# Designing a minibinder for a Gordonia DUF3263 protein

This site on the DUF3263 domain-containing protein from Gordonia poses a problem of mixed chemistry. Its helices expose aliphatic and aromatic side chains among arginines, asparagines and a histidine, while nearby loops offer free backbone groups. A binder has to cover nonpolar surface and compensate any polar groups it takes out of water.

Target sequence: MDASETRPPGEADAPGAHLSDDDRAIIDLSKRHYRTADAHAEAVRTELGLSVVDYFRELNRLVDDPEALAYSPIVVKRLRRNKLR

The starting design is a 94-residue minibinder that meets the site with its first helix and its third and fourth strands.

Starting sequence: DSIIVLKIYRAEVEININGVKFTLLLEIKVLYEDGEVERVDVKILSLKASREPTEEEKDVIKNLISFVVHDIVNGTKPGGEGIILKFKFSHKIQ

Co-folded model of the target and the binder:
């Protein structure tokens, strides 16, 4: 066992350090500008391997996740404003 | 001295779930304050289908509406009278 399995002592966790790589990728992809809805849906399918439905299920879950808010405050706050009532 | 703009969009969303077609007409009101989205209100003006959606189908529809809203809010879509944005989706429930 080596130290590569844990963070070195004395280093603060980066914002969103407890999000999975998949959750970070979902948030990052939602931030991009897309010329069309089809381009957005294509990026979701090809880069994440998700249906559009599953993608937005994950985004909606992340809206309430404090690690997601720490990782991308602007995106999470925007998703909260856009959430259906 | 804030600049407040209200944009109103109409969208027709056709959703095919396992061969059953749901056609929604949405009214989407986006309130911008100083160029940033402050509030989004979505109203389903009509839903046309051969039957009422199941709870699982409602969840699919809700998430696809969220995608439509995201696209409208983050895009440069035209709004105004007589303009109906068109979206089409297919989804399979396992």
């Amino acid at each position: 066992m080596d130290a590569s399995e844990t963070r070195p002592p004395g280093e603060a966790d980066a914002p969103g350090a407890h999000l999975s790589d998949d959750d970070r990728a979902i948030i990052d992809l939602s931030k991009r500008h897309y010329r069309t809805a089809d381009a957005h849906a294509e990026a979701v399918r090809t880069e994440l391997g998700l249906s559009v439905v599953d993608y937005f299920r994950e985004l909606n879950r992340l809206v309430d996740d404090p690690e997601a808010l720490a990782y991308s405050p602007i995106v999470v706050k925007r998703l909260r404003r856009n959430k259906l009532r | 001295d804030s600049i407040i703009v209200l944009k109103i969009y109409r969208a027709e969303v056709e959703i095919n779930i396992n061969g059953v077609k749901f056609t929604l007409l949405l009214e989407i009101k986006v309130l911008y304050e100083d160029g940033e989205v402050e509030r989004v209100d979505v109203k389903i003006l009509s839903l046309k289908a051969s039957r009422e959606p199941t709870e699982e189908e409602k969840d699919v529809i809700k998430n696809l509406i969220s995608f439509v809203v995201h696209d409208i809010v983050n895009g440069t879509k035209p709004g105004g009278e007589g303009i109906i944005l068109k979206f089409k989706f297919s989804h399979k429930i396992q």

All structures and binding outcomes here come from computation, and none is an experimental measurement. Each mutant is compared with the parent sequence, meaning the best design up to that point, and every substitution is in the binder.

## 1. V73L

V73L, in the binder's helix, is predicted to impair binding. Valine only grazes target N82, whereas the longer leucine rests against it. A plausible cost is that leucine covers a polar amide without offering a hydrogen bond. The parent sequence keeps valine.

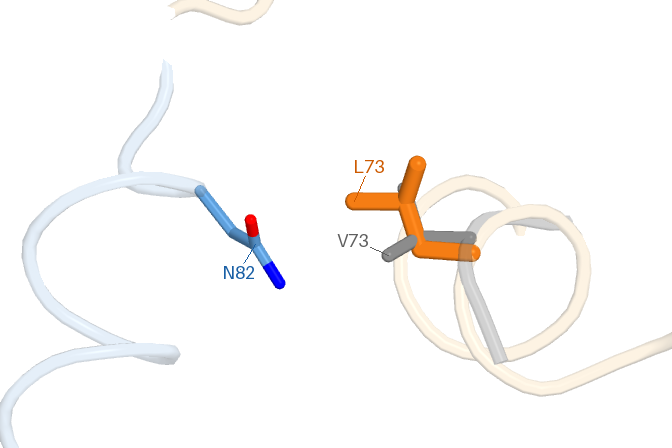
V73L beside target N82, with the old side chain in gray, the new one in orange and the target in blue. In every panel, a dashed line is a polar contact in that particular model; the description keeps to bonds found in a majority of the models.

## 2. V69T

The helix substitution V69T leaves predicted binding about the same. Threonine has nearly the shape of valine and lies against target N82 as valine does. Its hydroxyl gains no hydrogen bond to the target, and the substitution is not carried forward.

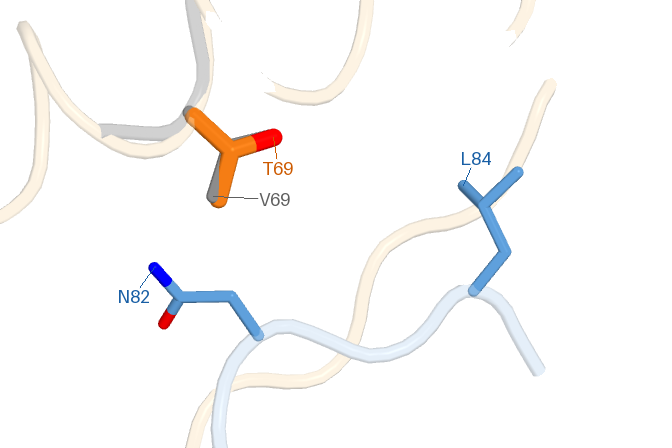
V69T with target N82 and L84.

## 3. K77W

With K77W in a binder loop, the mutant is expected to be a weaker binder. Lysine skims target R35, while tryptophan settles against target A37. Binder D71 also trades its hydrogen bond to the A37 backbone for packing and a hydrogen bond with target H40. The bulky ring may crowd this region, though the contacts do not establish the cause. Lysine stays.

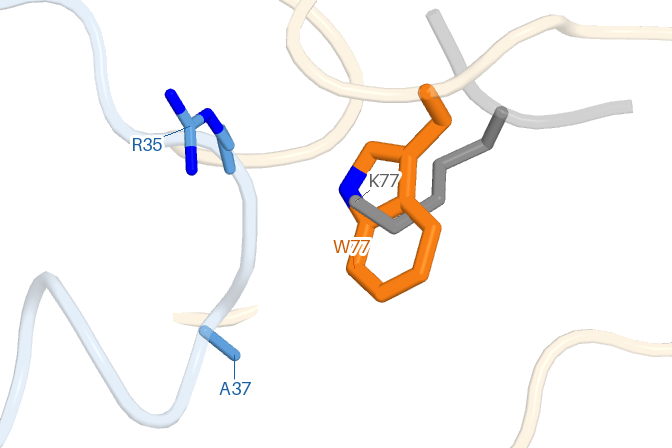
K77W with target R35 and A37.

## 4. V69Q

V69Q is predicted to make little difference to binding. Glutamine preserves valine's contact with target N82 and adds a hydrogen bond to that residue's backbone. Binder T76 now meets target T36, and binder D71 shifts its hydrogen bond from target A37 to H40.

The new bonds may only repay the cost of removing polar groups from water. The same D71 shift accompanies K77W, so it is unlikely to explain that result alone. The parent sequence is unchanged.

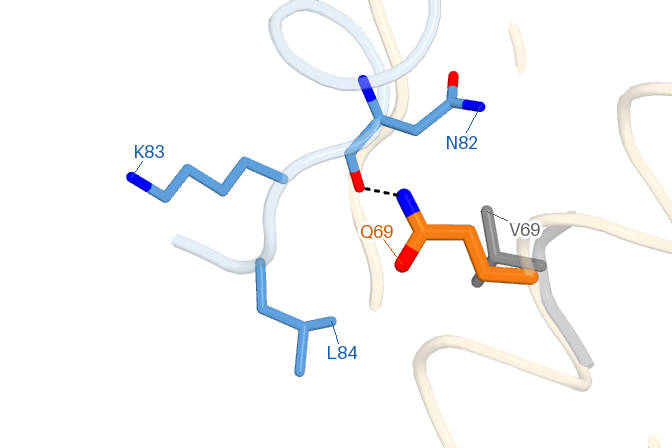
V69Q with target N82, K83 and L84.

## 5. N63L

N63L, in the binder's helix, is predicted to improve binding. Asparagine lies against target V53, F56 and R57, with hydrogen bonds to target N60 and the R57 backbone. Leucine keeps the packing and gives up those bonds, and the salt bridge from binder D59 to target R57 also disappears.

Valine, phenylalanine and the hydrocarbon stem of arginine form a largely nonpolar surface. Covering it with leucine is probably worth more than the lost polar interactions, which must compete with water. N63L becomes part of the parent sequence.

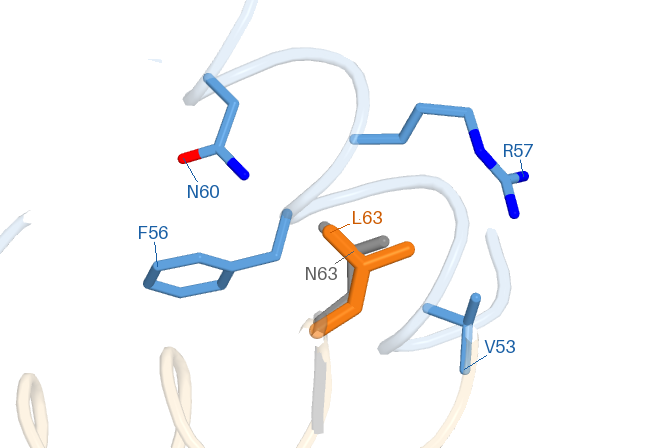
N63L with target V53, F56, R57 and N60.

## 6. H91M

On the binder's fourth strand, H91M is predicted to diminish binding greatly. Histidine rests against target V53 in the parent sequence. The mutant cannot be placed reliably on the target, so methionine's contacts are unknown and give no explanation for the loss. Histidine is retained.

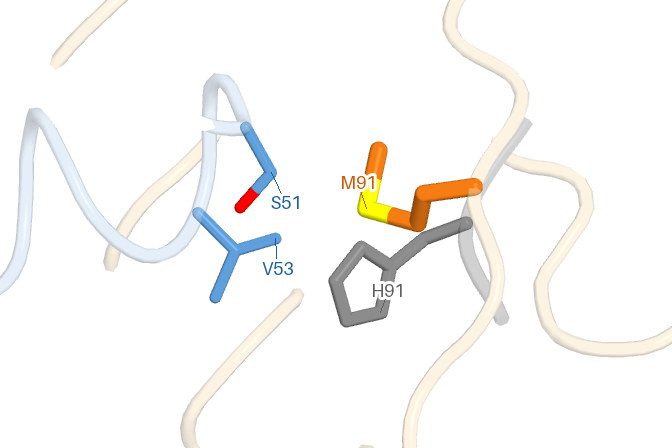
H91M with target S51 and V53.

## 7. V73T

The V73T mutant is expected to be a much stronger binder. Where valine hardly reaches target N82, threonine forms a hydrogen bond with it. Replacing a methyl group with a hydroxyl appears to give the amide a partner without demanding more room. This fits the V73L result, in which more nonpolar contact does not help. The parent sequence now carries N63L and V73T.

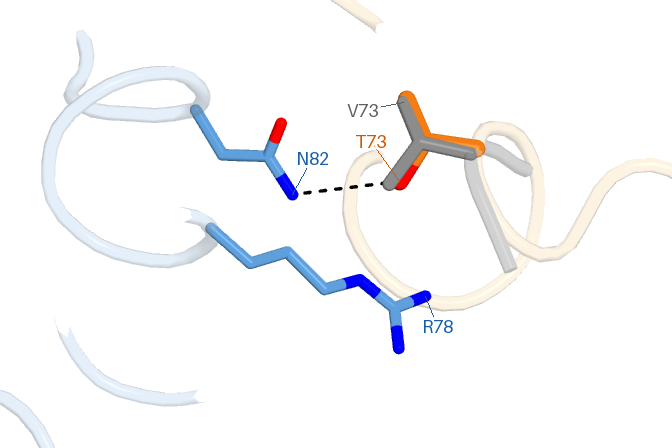
V73T with target R78 and N82.

## 8. E38V

Predicted binding is essentially unchanged by E38V, on the binder's third strand. Glutamate forms a salt bridge with target R81, which valine only brushes, and binder T73 gains a hydrogen bond to target R78. Either the salt bridge contributes little, as is common for ion pairs exposed to water, or the new bond offsets its loss. E38V is not adopted.

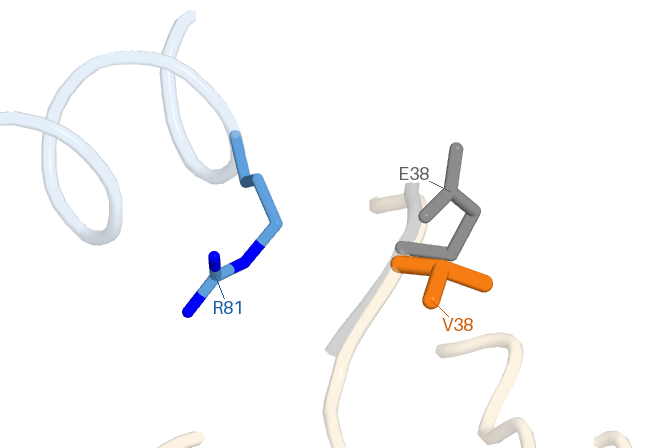
E38V with target R81.

## 9. F67L

F67L, in the binder's helix, is predicted to impair binding severely. Phenylalanine spans target A37, H40, A41, V52 and F56. Leucine reaches all of these except A41. Binder L64 also loses contact with target V52, although binder H70 gains contact with H40. Hydrophobicity alone seems insufficient here, probably because a smaller, branched side chain cannot fill the space as a flat ring does. The parent sequence keeps F67.

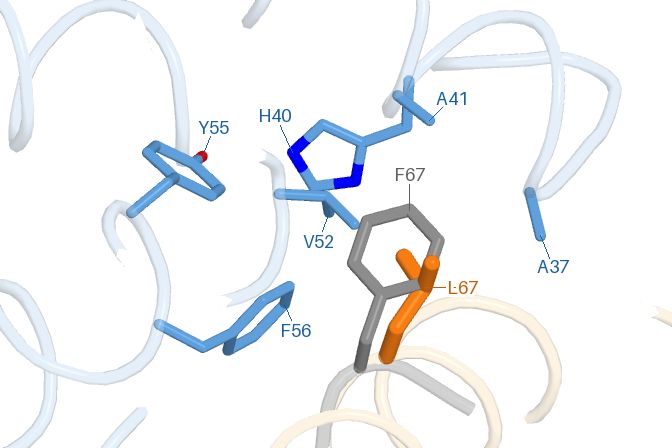
F67L with target A37, H40, A41, V52, Y55 and F56.

## 10. V69Y

With V69Y, the design is expected to be a much weaker binder. Valine contacts target N82, while tyrosine extends along N82, K83 and L84 and forms hydrogen bonds to the K83 and L84 backbone. Binder R39 is no longer near the like charge of target R85, but binder L64 loses its contact with target V52.

Most of these changes look favorable, so the contacts explain the result poorly. Since threonine and glutamine are tolerated in the starting design, the ring's bulk may disturb how the helix sits. Valine remains.

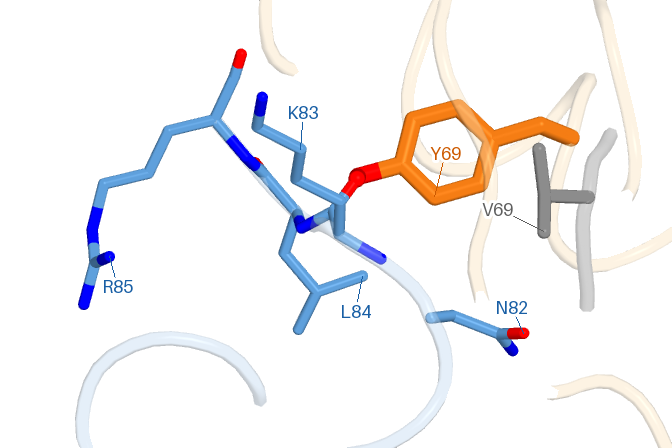
V69Y with target N82, K83, L84 and R85.

## 11. T73L

T73L is predicted to diminish binding sharply. Threonine's hydrogen bond to target N82 is lost, and leucine makes only glancing contact there. Threonine outperforms both valine and leucine at this position, which suggests that its hydroxyl is the useful feature. T73 stays in the parent sequence.

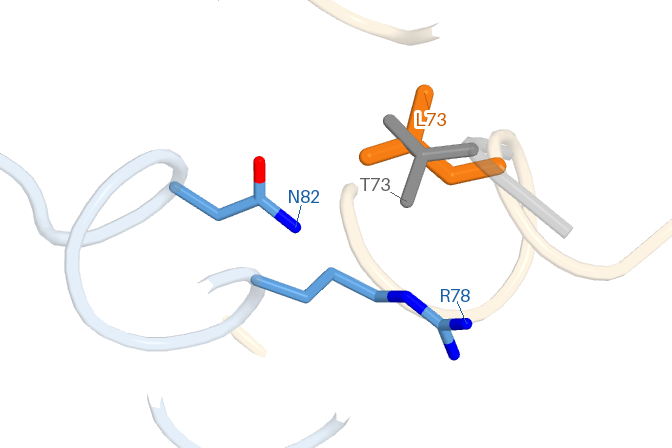
T73L with target R78 and N82.

## 12. V40K

The third-strand substitution V40K is predicted to impair binding greatly. Valine sits against target N82. Lysine stretches along target N82, K83 and L84 and forms hydrogen bonds to the backbone of R81, N82 and K83. Meanwhile, binder V69 loses its packing with N82, and binder T73 loses its hydrogen bond to it.

The new contacts seem to displace more valuable ones, and a positive charge may also be unwelcome beside this basic stretch of the target. The substitution is dropped.

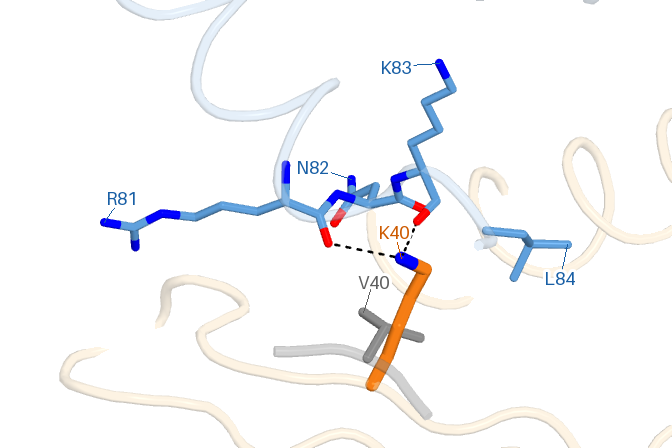
V40K with target R81, N82, K83 and L84.

## 13. F67Q

The F67Q mutant is expected to be a far weaker binder. Glutamine still touches target V52 and F56 and forms a hydrogen bond to H40, but it lacks the ring's packing against A37, H40 and A41. Binder H70 gains contact with target S30 and H40, and binder D71 moves its hydrogen bond from the A37 backbone to H40.

Together with F67L, this suggests that neither a polar nor a smaller nonpolar side chain replaces the broad aromatic surface. Phenylalanine is kept.

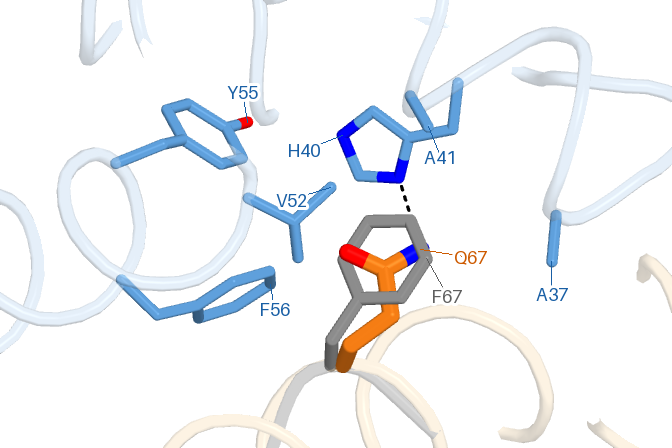
F67Q with target A37, H40, A41, V52, Y55 and F56.

## 14. D71L

In the binder's helix, D71L is predicted to diminish binding. Both side chains touch target A37, but leucine cannot reproduce aspartate's hydrogen bond to its backbone. Binder F67 also loses contact with target A37 and A41. Aspartate may help hold this part of the target against the ring, and it remains in the parent sequence.

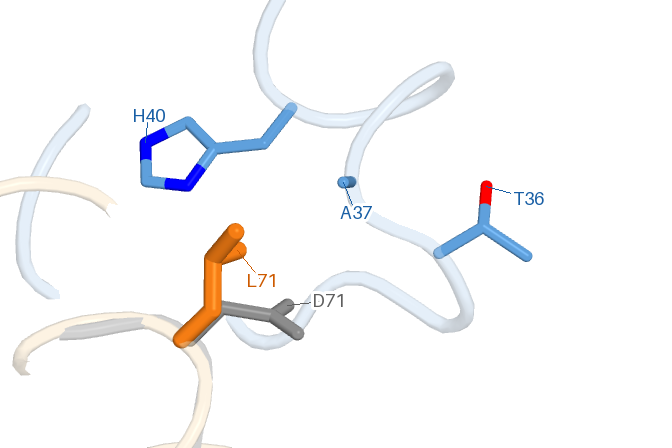
D71L with target T36, A37 and H40.

## 15. N74R

N74R, also in the helix, has no clear effect on predicted binding. Asparagine lies at the fringe of target H33, Y34 and R78, while arginine reaches the backbone of target R32 and forms a hydrogen bond. Restraining a long, flexible side chain may cost about as much as that bond provides. N74R is not carried forward.

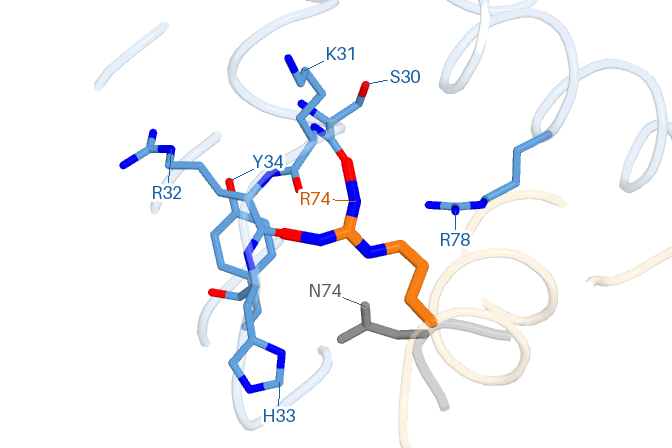
N74R with target S30, K31, R32, H33, Y34 and R78.

## 16. H91V

H91V is predicted to impair binding severely. Valine touches target V53, as histidine does, but binder L63 loses its own contact with V53. Given the similar outcome with methionine, histidine's flat shape or polarity may support the arrangement around V53 in a way these nonpolar side chains cannot. The parent sequence keeps H91.

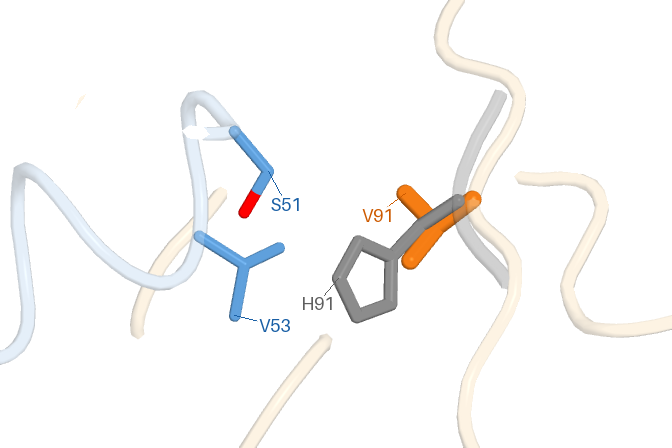
H91V with target S51 and V53.

## The resulting design

The best design is mutant 7, which combines N63L and V73T and is expected to be a much stronger binder than the starting design. Its interface is predicted with confidence.

Final sequence: DSIIVLKIYRAEVEININGVKFTLLLEIKVLYEDGEVERVDVKILSLKASREPTEEEKDVIKLLISFVVHDITNGTKPGGEGIILKFKFSHKIQ

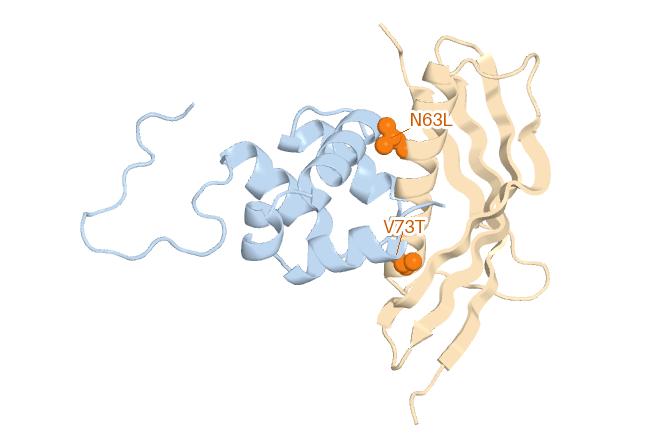
The final complex, with the target in pale blue, the binder in pale orange and the side chains from N63L and V73T as orange spheres.

## What this target wants from a binder

The predictions favor a helix that lays nonpolar side chains across target V52, V53 and F56. Leucine suits binder position 63, and phenylalanine at 67 extends the coverage to target A37, H40 and A41. From the fourth strand, histidine at 91 is preferred to methionine or valine beside target V53.

Around that patch, they favor short polar side chains with a nearby partner: threonine at binder position 73 for target N82, and aspartate at 71 for the backbone of target A37. Valine serves at binder positions 40 and 69, and 69 also tolerates threonine or glutamine in the starting design. Binder positions 38 and 74 appear more permissive, though each has only one substitution as evidence.

The predictions argue against replacing the binder's rings at 67 and 91, and against leucine at 71 or 73, tyrosine at 69, lysine at 40 and tryptophan at 77. Longer side chains that add hydrogen bonds to the target backbone bring no predicted benefit here. The substitutions predicted to boost binding keep roughly the same size and match their polarity to the surface they face.